The target is a single-stranded DNA-binding protein from a Saprospiraceae bacterium, possibly one domain of it. The site lies mostly on its strands, with a few loop residues, and the binder is a nanobody. The structures and outcomes here are all computational, predicted rather than measured.

Target sequence: MVSFKNKVQLIGYIGQEVQLRKLNNGTSVATISLATNNSYKKANGEVVKTTDWHTLIAWGRTAELFHELTGKGKQVAICGQLRYNTYNDKNGKPQRTTQIFVQEFLVLSPADKHSSK

Starting nanobody: DVQLVESGGGLVQPGGSLRLSCAYSGSTFILLAMDWYRQAPGKERELVAGIAVLPPGIADSTNYADSVKGRFTISRDSAKNTVYLQMNSLKPEDTAVYYCNADVAIPLKFYDYWGQGTQVTVSS

Modelled complex:
């Protein structure tokens, strides 16, 4: 059950090949780049298109499925949680990372038409 | 970049205790796991204990080598960006250089980083 306190839903396109790694405890983790596209109209009528890039992290079976069922260019819907981590750099300045932990996803693209031969 | 600094090593008598620390710092990265390894003279480096940093709402997952189960405890203090290895009931065979290793994502690729190591000596 996803809490309203911290809930992210995105629909977008996978930007790069999904990377999968198995940790020493046997747990899989995947990193995913997701693009969400927006457009808006300026006062003069000009249409401006922008792309936001998101870093997604998936764990366990979700990571394995994400790697198996998706790839660059596939459209997905994800539900997850936003997380921030703050670390000090070598100079003592705080550095901040943002990530989205994937809880669920759905592949929206048709099956890969090139997989059949 | 990611930097790891181990501390807390030293000389201790059999049956004694030490607490090792591994402080992590750096620019943008996502910590996935921290592991402690050790290497005794003339031996291969071996995994001692690990902690995987799981998603919110799920407790961190720990694992241990059989030779240290019940004696060593790995823990993480996220507020201090530090992982600890509490070593109790130390034996002469625990004498080694102890290294921390961090598995990270930056941001789409996986890397691992090593600390410089800290010497633990258990004198008989």
């Amino acid at each position: 059950m996803v809490s309203f306190k911290n809930k992210v839903q995105l629909i977008g396109y996978i930007g790069q090949e999904v990377q999968l790694r198995k940790l020493n405890n046997g747990t899989s983790v995947a990193t995913i780049s997701l693009a969400t596209n927006n457009s808006y109209k300026k006062a003069n009528g000009e249409v401006v298109k922008t792309t936001d890039w998101h870093t997604l992290i998936a764990w366990g079976r979700t990571a394995e499925l994400f790697h198996e069922l998706t790839g660059k260019g596939k459209q997905v819907a994800i539900c997850g949680q936003l997380r921030y981590n703050t670390y000090n750099d070598k100079n003592g300045k705080p550095q901040r990372t943002t990530q989205i932990f994937v809880q669920e996803f759905l592949v929206l693209s048709p099956a890969d038409k090139h997989s059949s031969k | 970049d990611v930097q790891l600094v181990e501390s807390g090593g030293g000389l201790v008598q059999p049956g004694g205790s030490l607490r090792l620390s591994c402080a992590y710092s750096g620019s943008t990265f996502i910590l996935l796991a921290m592991d402690w390894y050790r290497q005794a003279p003339g031996k291969e480096r071996e995994l001692v204990a690990g902690i995987a940093v799981l998603p919110p709402g799920i407790a961190d997952s720990t694992n241990y080598a059989d030779s240290v189960k019940g004696r060593f405890t790995i823990s993480r203090d996220s507020a201090k960006n530090t992982v600890y290895l509490q070593m109790n009931s130390l034996k002469p065979e625990d004498t080694a250089v102890y290294y921390c290793n961090a598995d990270v994502a930056i941001p789409l690729k996986f890397y691992d980083y090593w600390g410089q190591g800290t010497q633990v000596t258990v004198s008989s």

Residues are numbered sequentially along each chain, without an antibody scheme. Each round mutates the template, the best design so far.

## Round 1: A52Q/A105Y

In the binder, CDR2's A52 grazes target L23 and N25, and CDR3's A105 grazes target T31. What does enlarging both with A52Q/A105Y do?

Result: The pair ranks lower. Q52 hydrogen-bonds to target N25 and Y105 meets target T31 and T55, but binder L108 loses its backbone bond to T31. Added bulk may displace CDR3, though neither mutation is isolated.

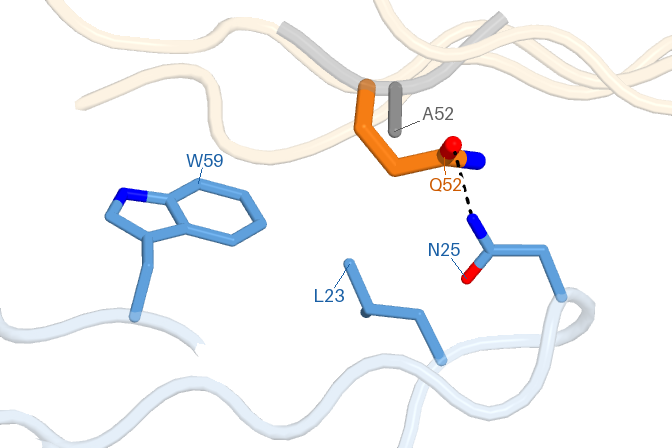
A52Q beside target L23, N25 and W59, with the old side chain gray, the new orange and the target's residues blue. Each close-up shows one of several predicted models, with close polar atoms joined by dashes; the discussion ignores those that don't recur across predictions.

## Round 2: F29W/D35H

CDR1's F29 rests against target Y87 and bonds through its backbone to target T97, while framework D35 hydrogen-bonds to target N24. How does F29W/D35H fare?

Result: The calculation disfavors it. H35 keeps the N24 bond, but W29 loses both contacts, and binder Y24 and N81 leave Y87. Tryptophan may be too large for this aromatic cluster.

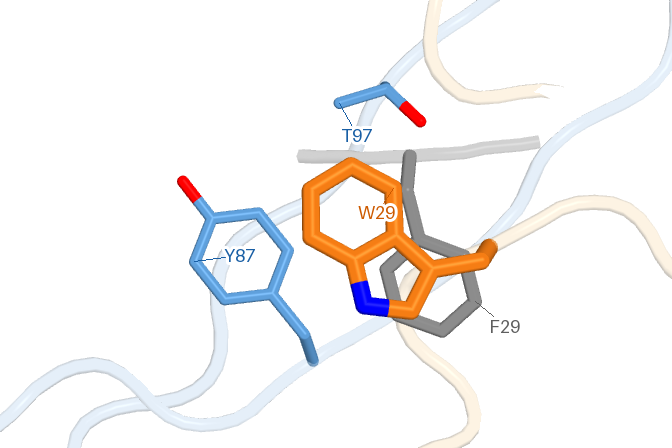
F29W with target Y87 and T97.

## Round 3: I30R

CDR1's I30 lies against target I57 and Q99. What happens when I30R introduces a charge?

Result: The ranking barely moves, so the template stays. R30 hydrogen-bonds to Q99 and touches target F101. These gains may be offset as binder L32 and L54 leave target W59 and binder F29 loses its backbone bond.

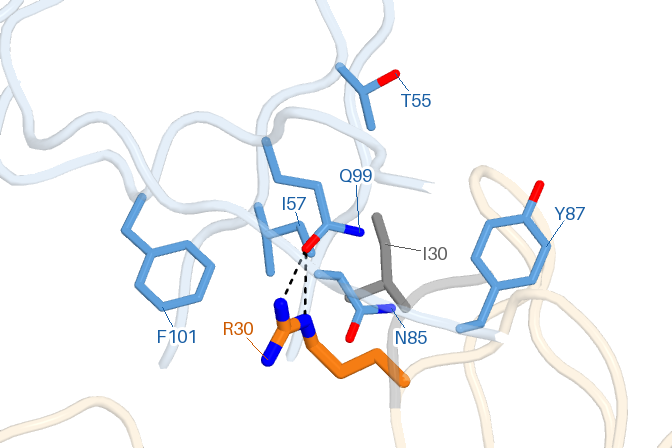
I30R among target I57, Q99 and F101.

## Round 4: D35S

Framework D35 hydrogen-bonds to target N24. Does the shorter, neutral side chain of D35S matter?

Result: It is predicted to be harmless, but is not kept. Serine makes the same bond, suggesting that charge is unnecessary here.

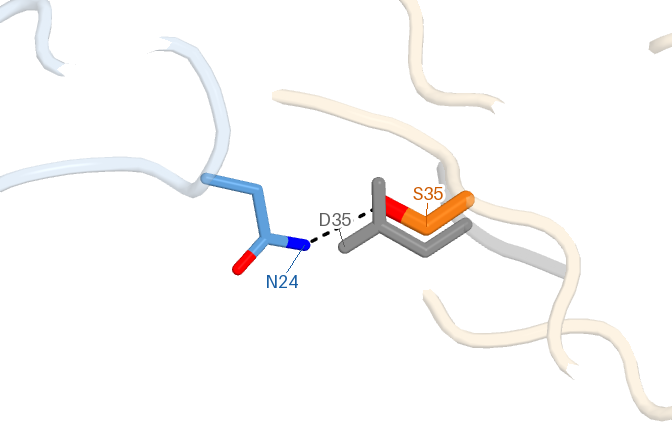
D35S beside target N24.

## Round 5: S27W

CDR1's S27 only brushes target Q95. What does the large ring of S27W do?

Result: It scores below the template. W27 reaches target K90, but binder G26 and F29 lose their backbone bonds to target N88 and T97. Accommodating the ring probably pulls CDR1 out of register.

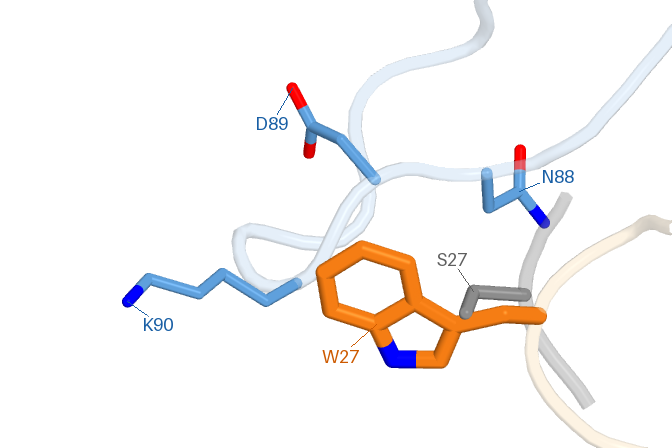
S27W near target N88, D89 and K90, with the old binder laid onto the new pose.

## Round 6: G26Y

CDR1's G26 bonds backbone to backbone with target N88. How does G26Y compare?

Result: The mutation is predicted to be harmful. Y26 scarcely reaches N88, the bond disappears, and binder Y24 and F29 come off target Y87. Glycine may allow a close approach that tyrosine prevents.

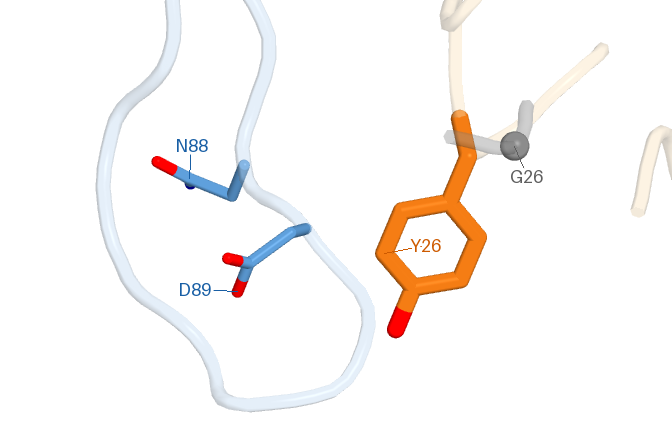
G26Y near target N88 and D89, with the old binder overlaid on the new pose.

## Round 7: P107R/L108A

In CDR3, P107 skims target T31 and T55, while L108 contacts target T31, I32 and S33, with a backbone bond to T31. What follows from P107R/L108A?

Result: The pair ranks higher and becomes the template. A108 touches the same residues without that bond, and R107 just grazes target Q16. The contacts do not explain the gain, and neither mutation can be credited alone.

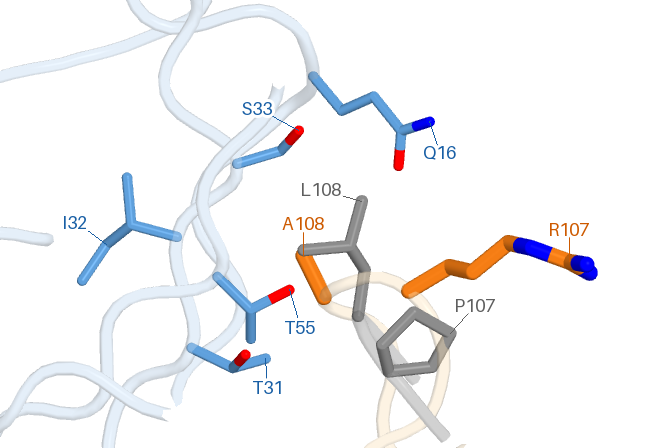
P107R/L108A with target Q16, T31, I32, S33 and T55.

## Round 8: I30Y

Binder I30 now sits against target T55, I57 and Q99. Does making it aromatic with I30Y change the ranking?

Result: It scores about level and is set aside. Y30 spreads across target I57, W59, N85, Q99 and F101, while binder P55 loses F101. The ring may largely trade one contact for another.

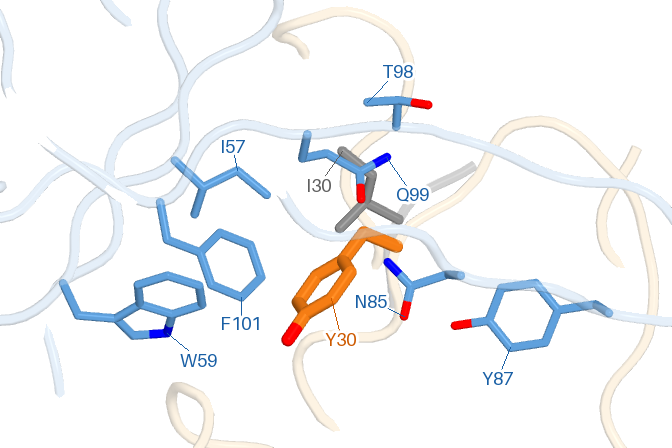
I30Y among target I57, W59, N85, Q99 and F101.

## Round 9: F110Q

CDR3's F110 covers target Q19 to R21 and V29 to T31. What is the effect of the polar replacement F110Q?

Result: The calculation has no clear preference, and F110 stays. Q110 hydrogen-bonds to Q19 and T31, which plausibly compensates for its reduced packing.

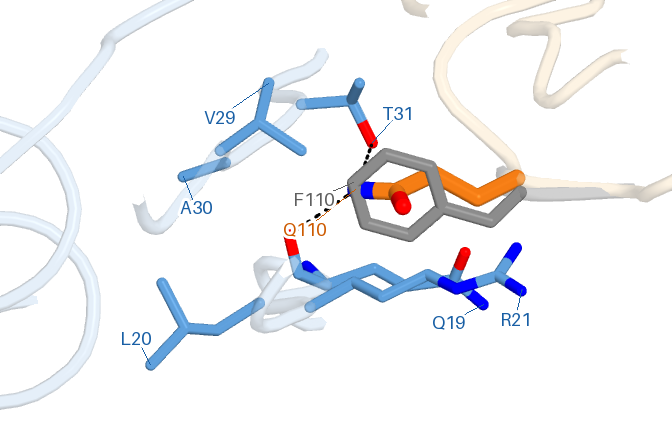
F110Q over target Q19 to R21 and V29 to T31.

## Round 10: P55L/F110E

CDR2's P55 leans on target W59 and F101, and binder F110 still covers the strands around target Q19 and T31. Where does P55L/F110E rank?

Result: It ranks far lower, and no reliable binding pose emerges. Losing proline's rigidity or partly burying a charge could be responsible, but there are no contacts to judge by.

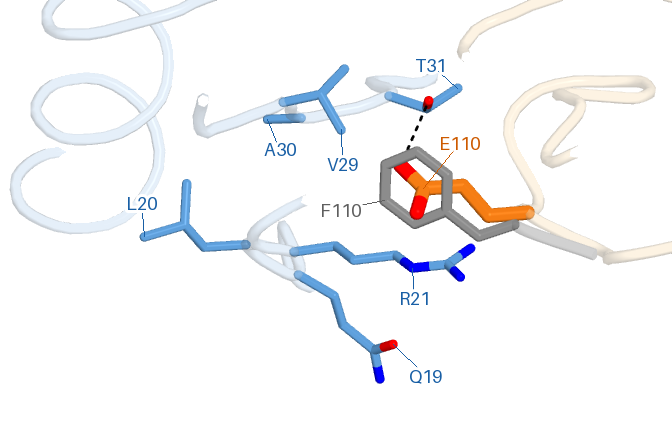
F110E with target Q19 to R21 and V29 to T31.

## Round 11: S27Q

Binder S27 now rests on target Q95. What does lengthening it with S27Q do?

Result: The score is essentially unchanged, and serine stays. Q27 touches target D89 as well as Q95. Unlike tryptophan, flexible glutamine seems to fit without disturbing CDR1's backbone bonds.

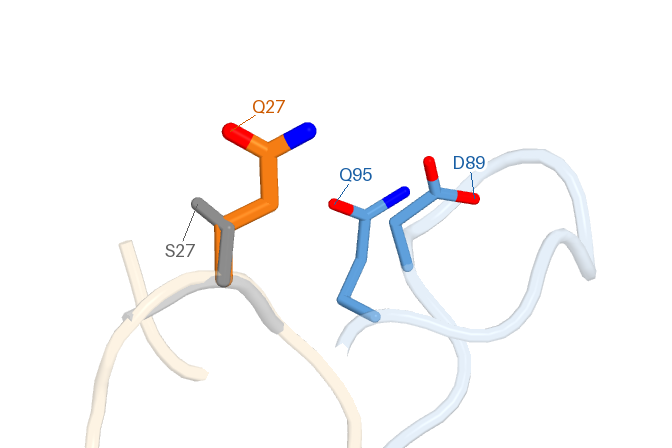
S27Q beside target D89 and Q95.

## Round 12: T28G

CDR1's T28 makes only glancing contact with target T97. What happens when T28G removes its side chain?

Result: The calculation favors it, and it joins the template. G28 forms a backbone hydrogen bond to T97, and binder R107 gains one to target Q16. Glycine's flexibility probably lets the loop settle against the strand.

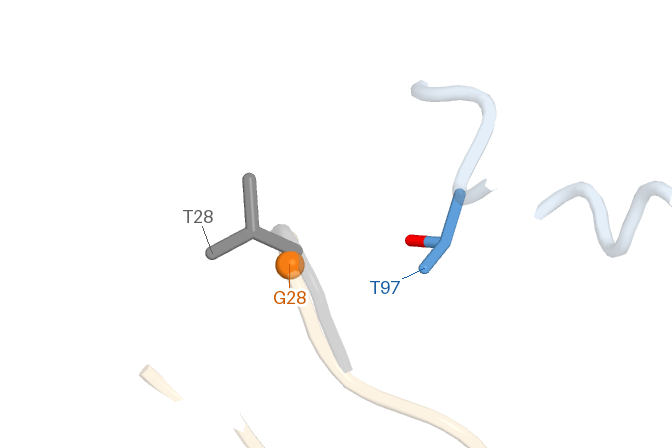
T28G beside target T97.

## Round 13: P56G

CDR2's P56 lies against target R83. How does the more flexible P56G fare?

Result: It roughly ties with the template and is not carried forward. G56 nearly loses R83, and binder R107 and A108 lose backbone bonds, while binder D103 gains packing against target R21. The proline's contact appears dispensable.

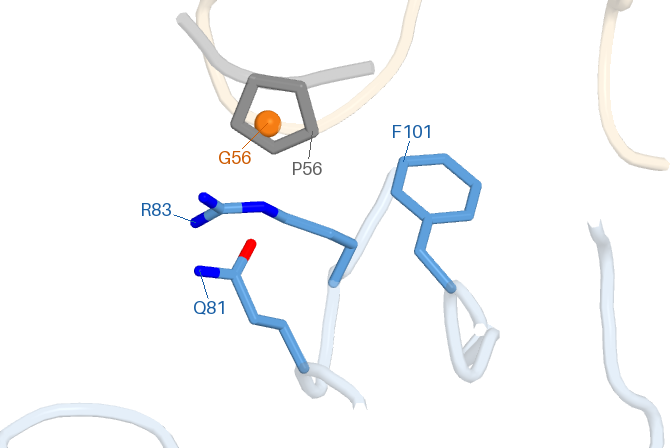
P56G near target Q81, R83 and F101.

## Round 14: D103I

CDR3's D103 forms a salt bridge with target R21 and touches target L23. What does the hydrophobic swap D103I do?

Result: Superior by the score, it becomes the template. I103 packs against R21 and L23, while binder I30 and L32 gain contact with target T55 and I57, respectively. Leucine and arginine's hydrocarbon stem may suit isoleucine better than a charge that must shed water.

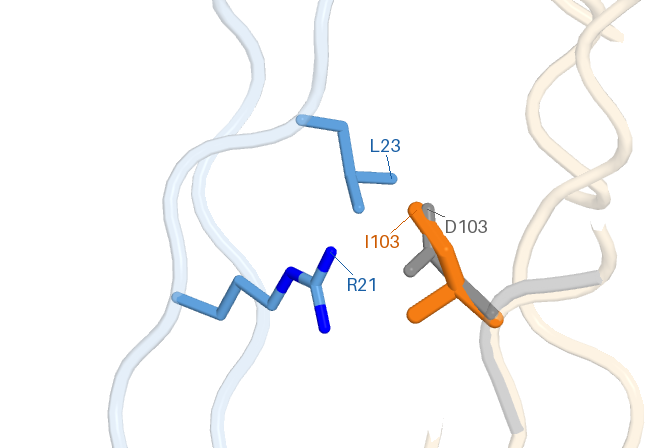
D103I against target R21 and L23.

## Round 15: I30L/A105F

Binder I30 contacts target T55, I57, T97 and Q99, while binder A105 skims target T31 and I57. How does I30L/A105F compare?

Result: It scores far below the template. F105 presses on T31, T55 and I57, but L30 is left with only faint contacts, and binder G26 loses its bond to target N88. The ring may crowd CDR1 off this shared surface, although leucine's different branching could also contribute.

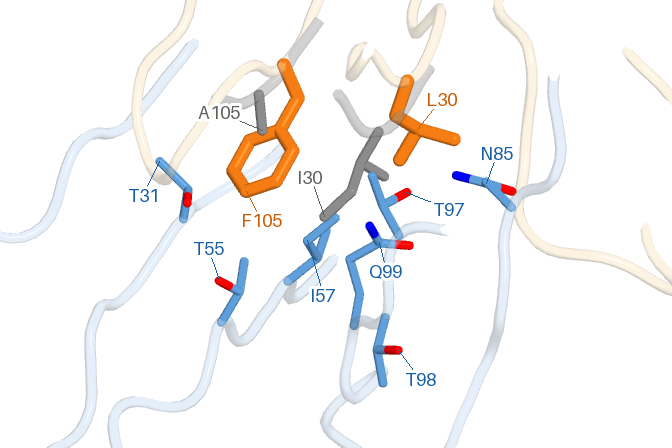
I30L/A105F with target T31, T55, I57, T97 and Q99.

## Round 16: S27G/F29I

Binder S27 touches target Q95, and binder F29 meets target Y87 and bonds to T97. What comes of shrinking both with S27G/F29I?

Result: The pair is inferior by the score. I29 keeps the backbone bond but loses Y87, as do binder Y24 and L31, and G27 leaves Q95. Phenylalanine may organize this cluster, though the mutations' effects cannot be separated.

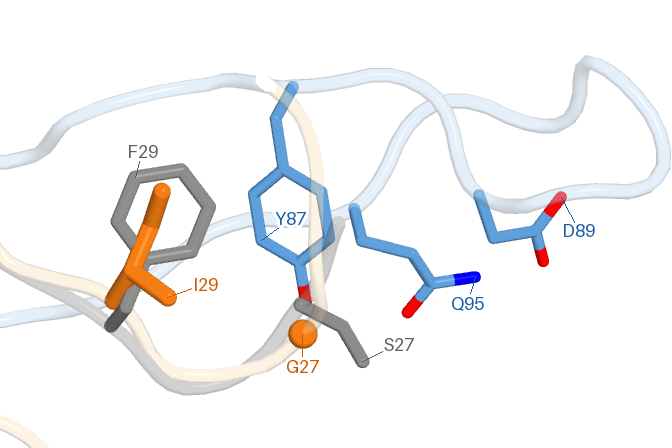
S27G/F29I near target Y87, D89 and Q95.

## What the target wants

The best design carries T28G/D103I/P107R/L108A. It ranks far higher than the start, and its interface is predicted with confidence.

Final nanobody: DVQLVESGGGLVQPGGSLRLSCAYSGSGFILLAMDWYRQAPGKERELVAGIAVLPPGIADSTNYADSVKGRFTISRDSAKNTVYLQMNSLKPEDTAVYYCNAIVAIRAKFYDYWGQGTQVTVSS

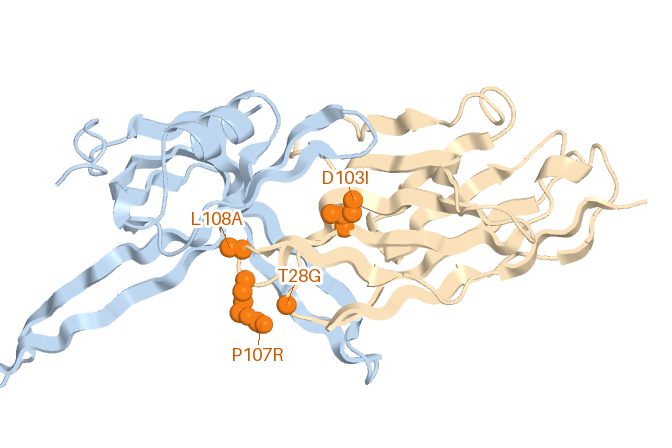
The final complex, with the target pale blue, the binder pale orange and side chains that differ from the start as orange spheres.

The predictions favor a CDR1 whose backbone lies close to target Y87, N88 and T97. That means glycine at binder positions 26 and 28, a polar residue at 27, and F29 with Y24 against target Y87. Binder position 30 accepts isoleucine, tyrosine or arginine, each reaching target Q99.

Elsewhere they favor nonpolar packing, with binder L32, L54 and P55 around target W59, and binder I103 against target R21 and L23. Binder D112 supplies a salt bridge to R21 in the final design. Binder R107 and A108 are favored as a pair, position 110 takes phenylalanine or glutamine, and either aspartate or serine at 35 serves target N24.

The calculations argue against large rings at binder positions 26 and 27. With less certainty, because the mutations come in pairs, they also disfavor rings at 105, replacing F29, and P55L/F110E. A larger side chain's new contacts do not appear to repay the loss of the backbone bonds and Y87 packing that hold CDR1 in place.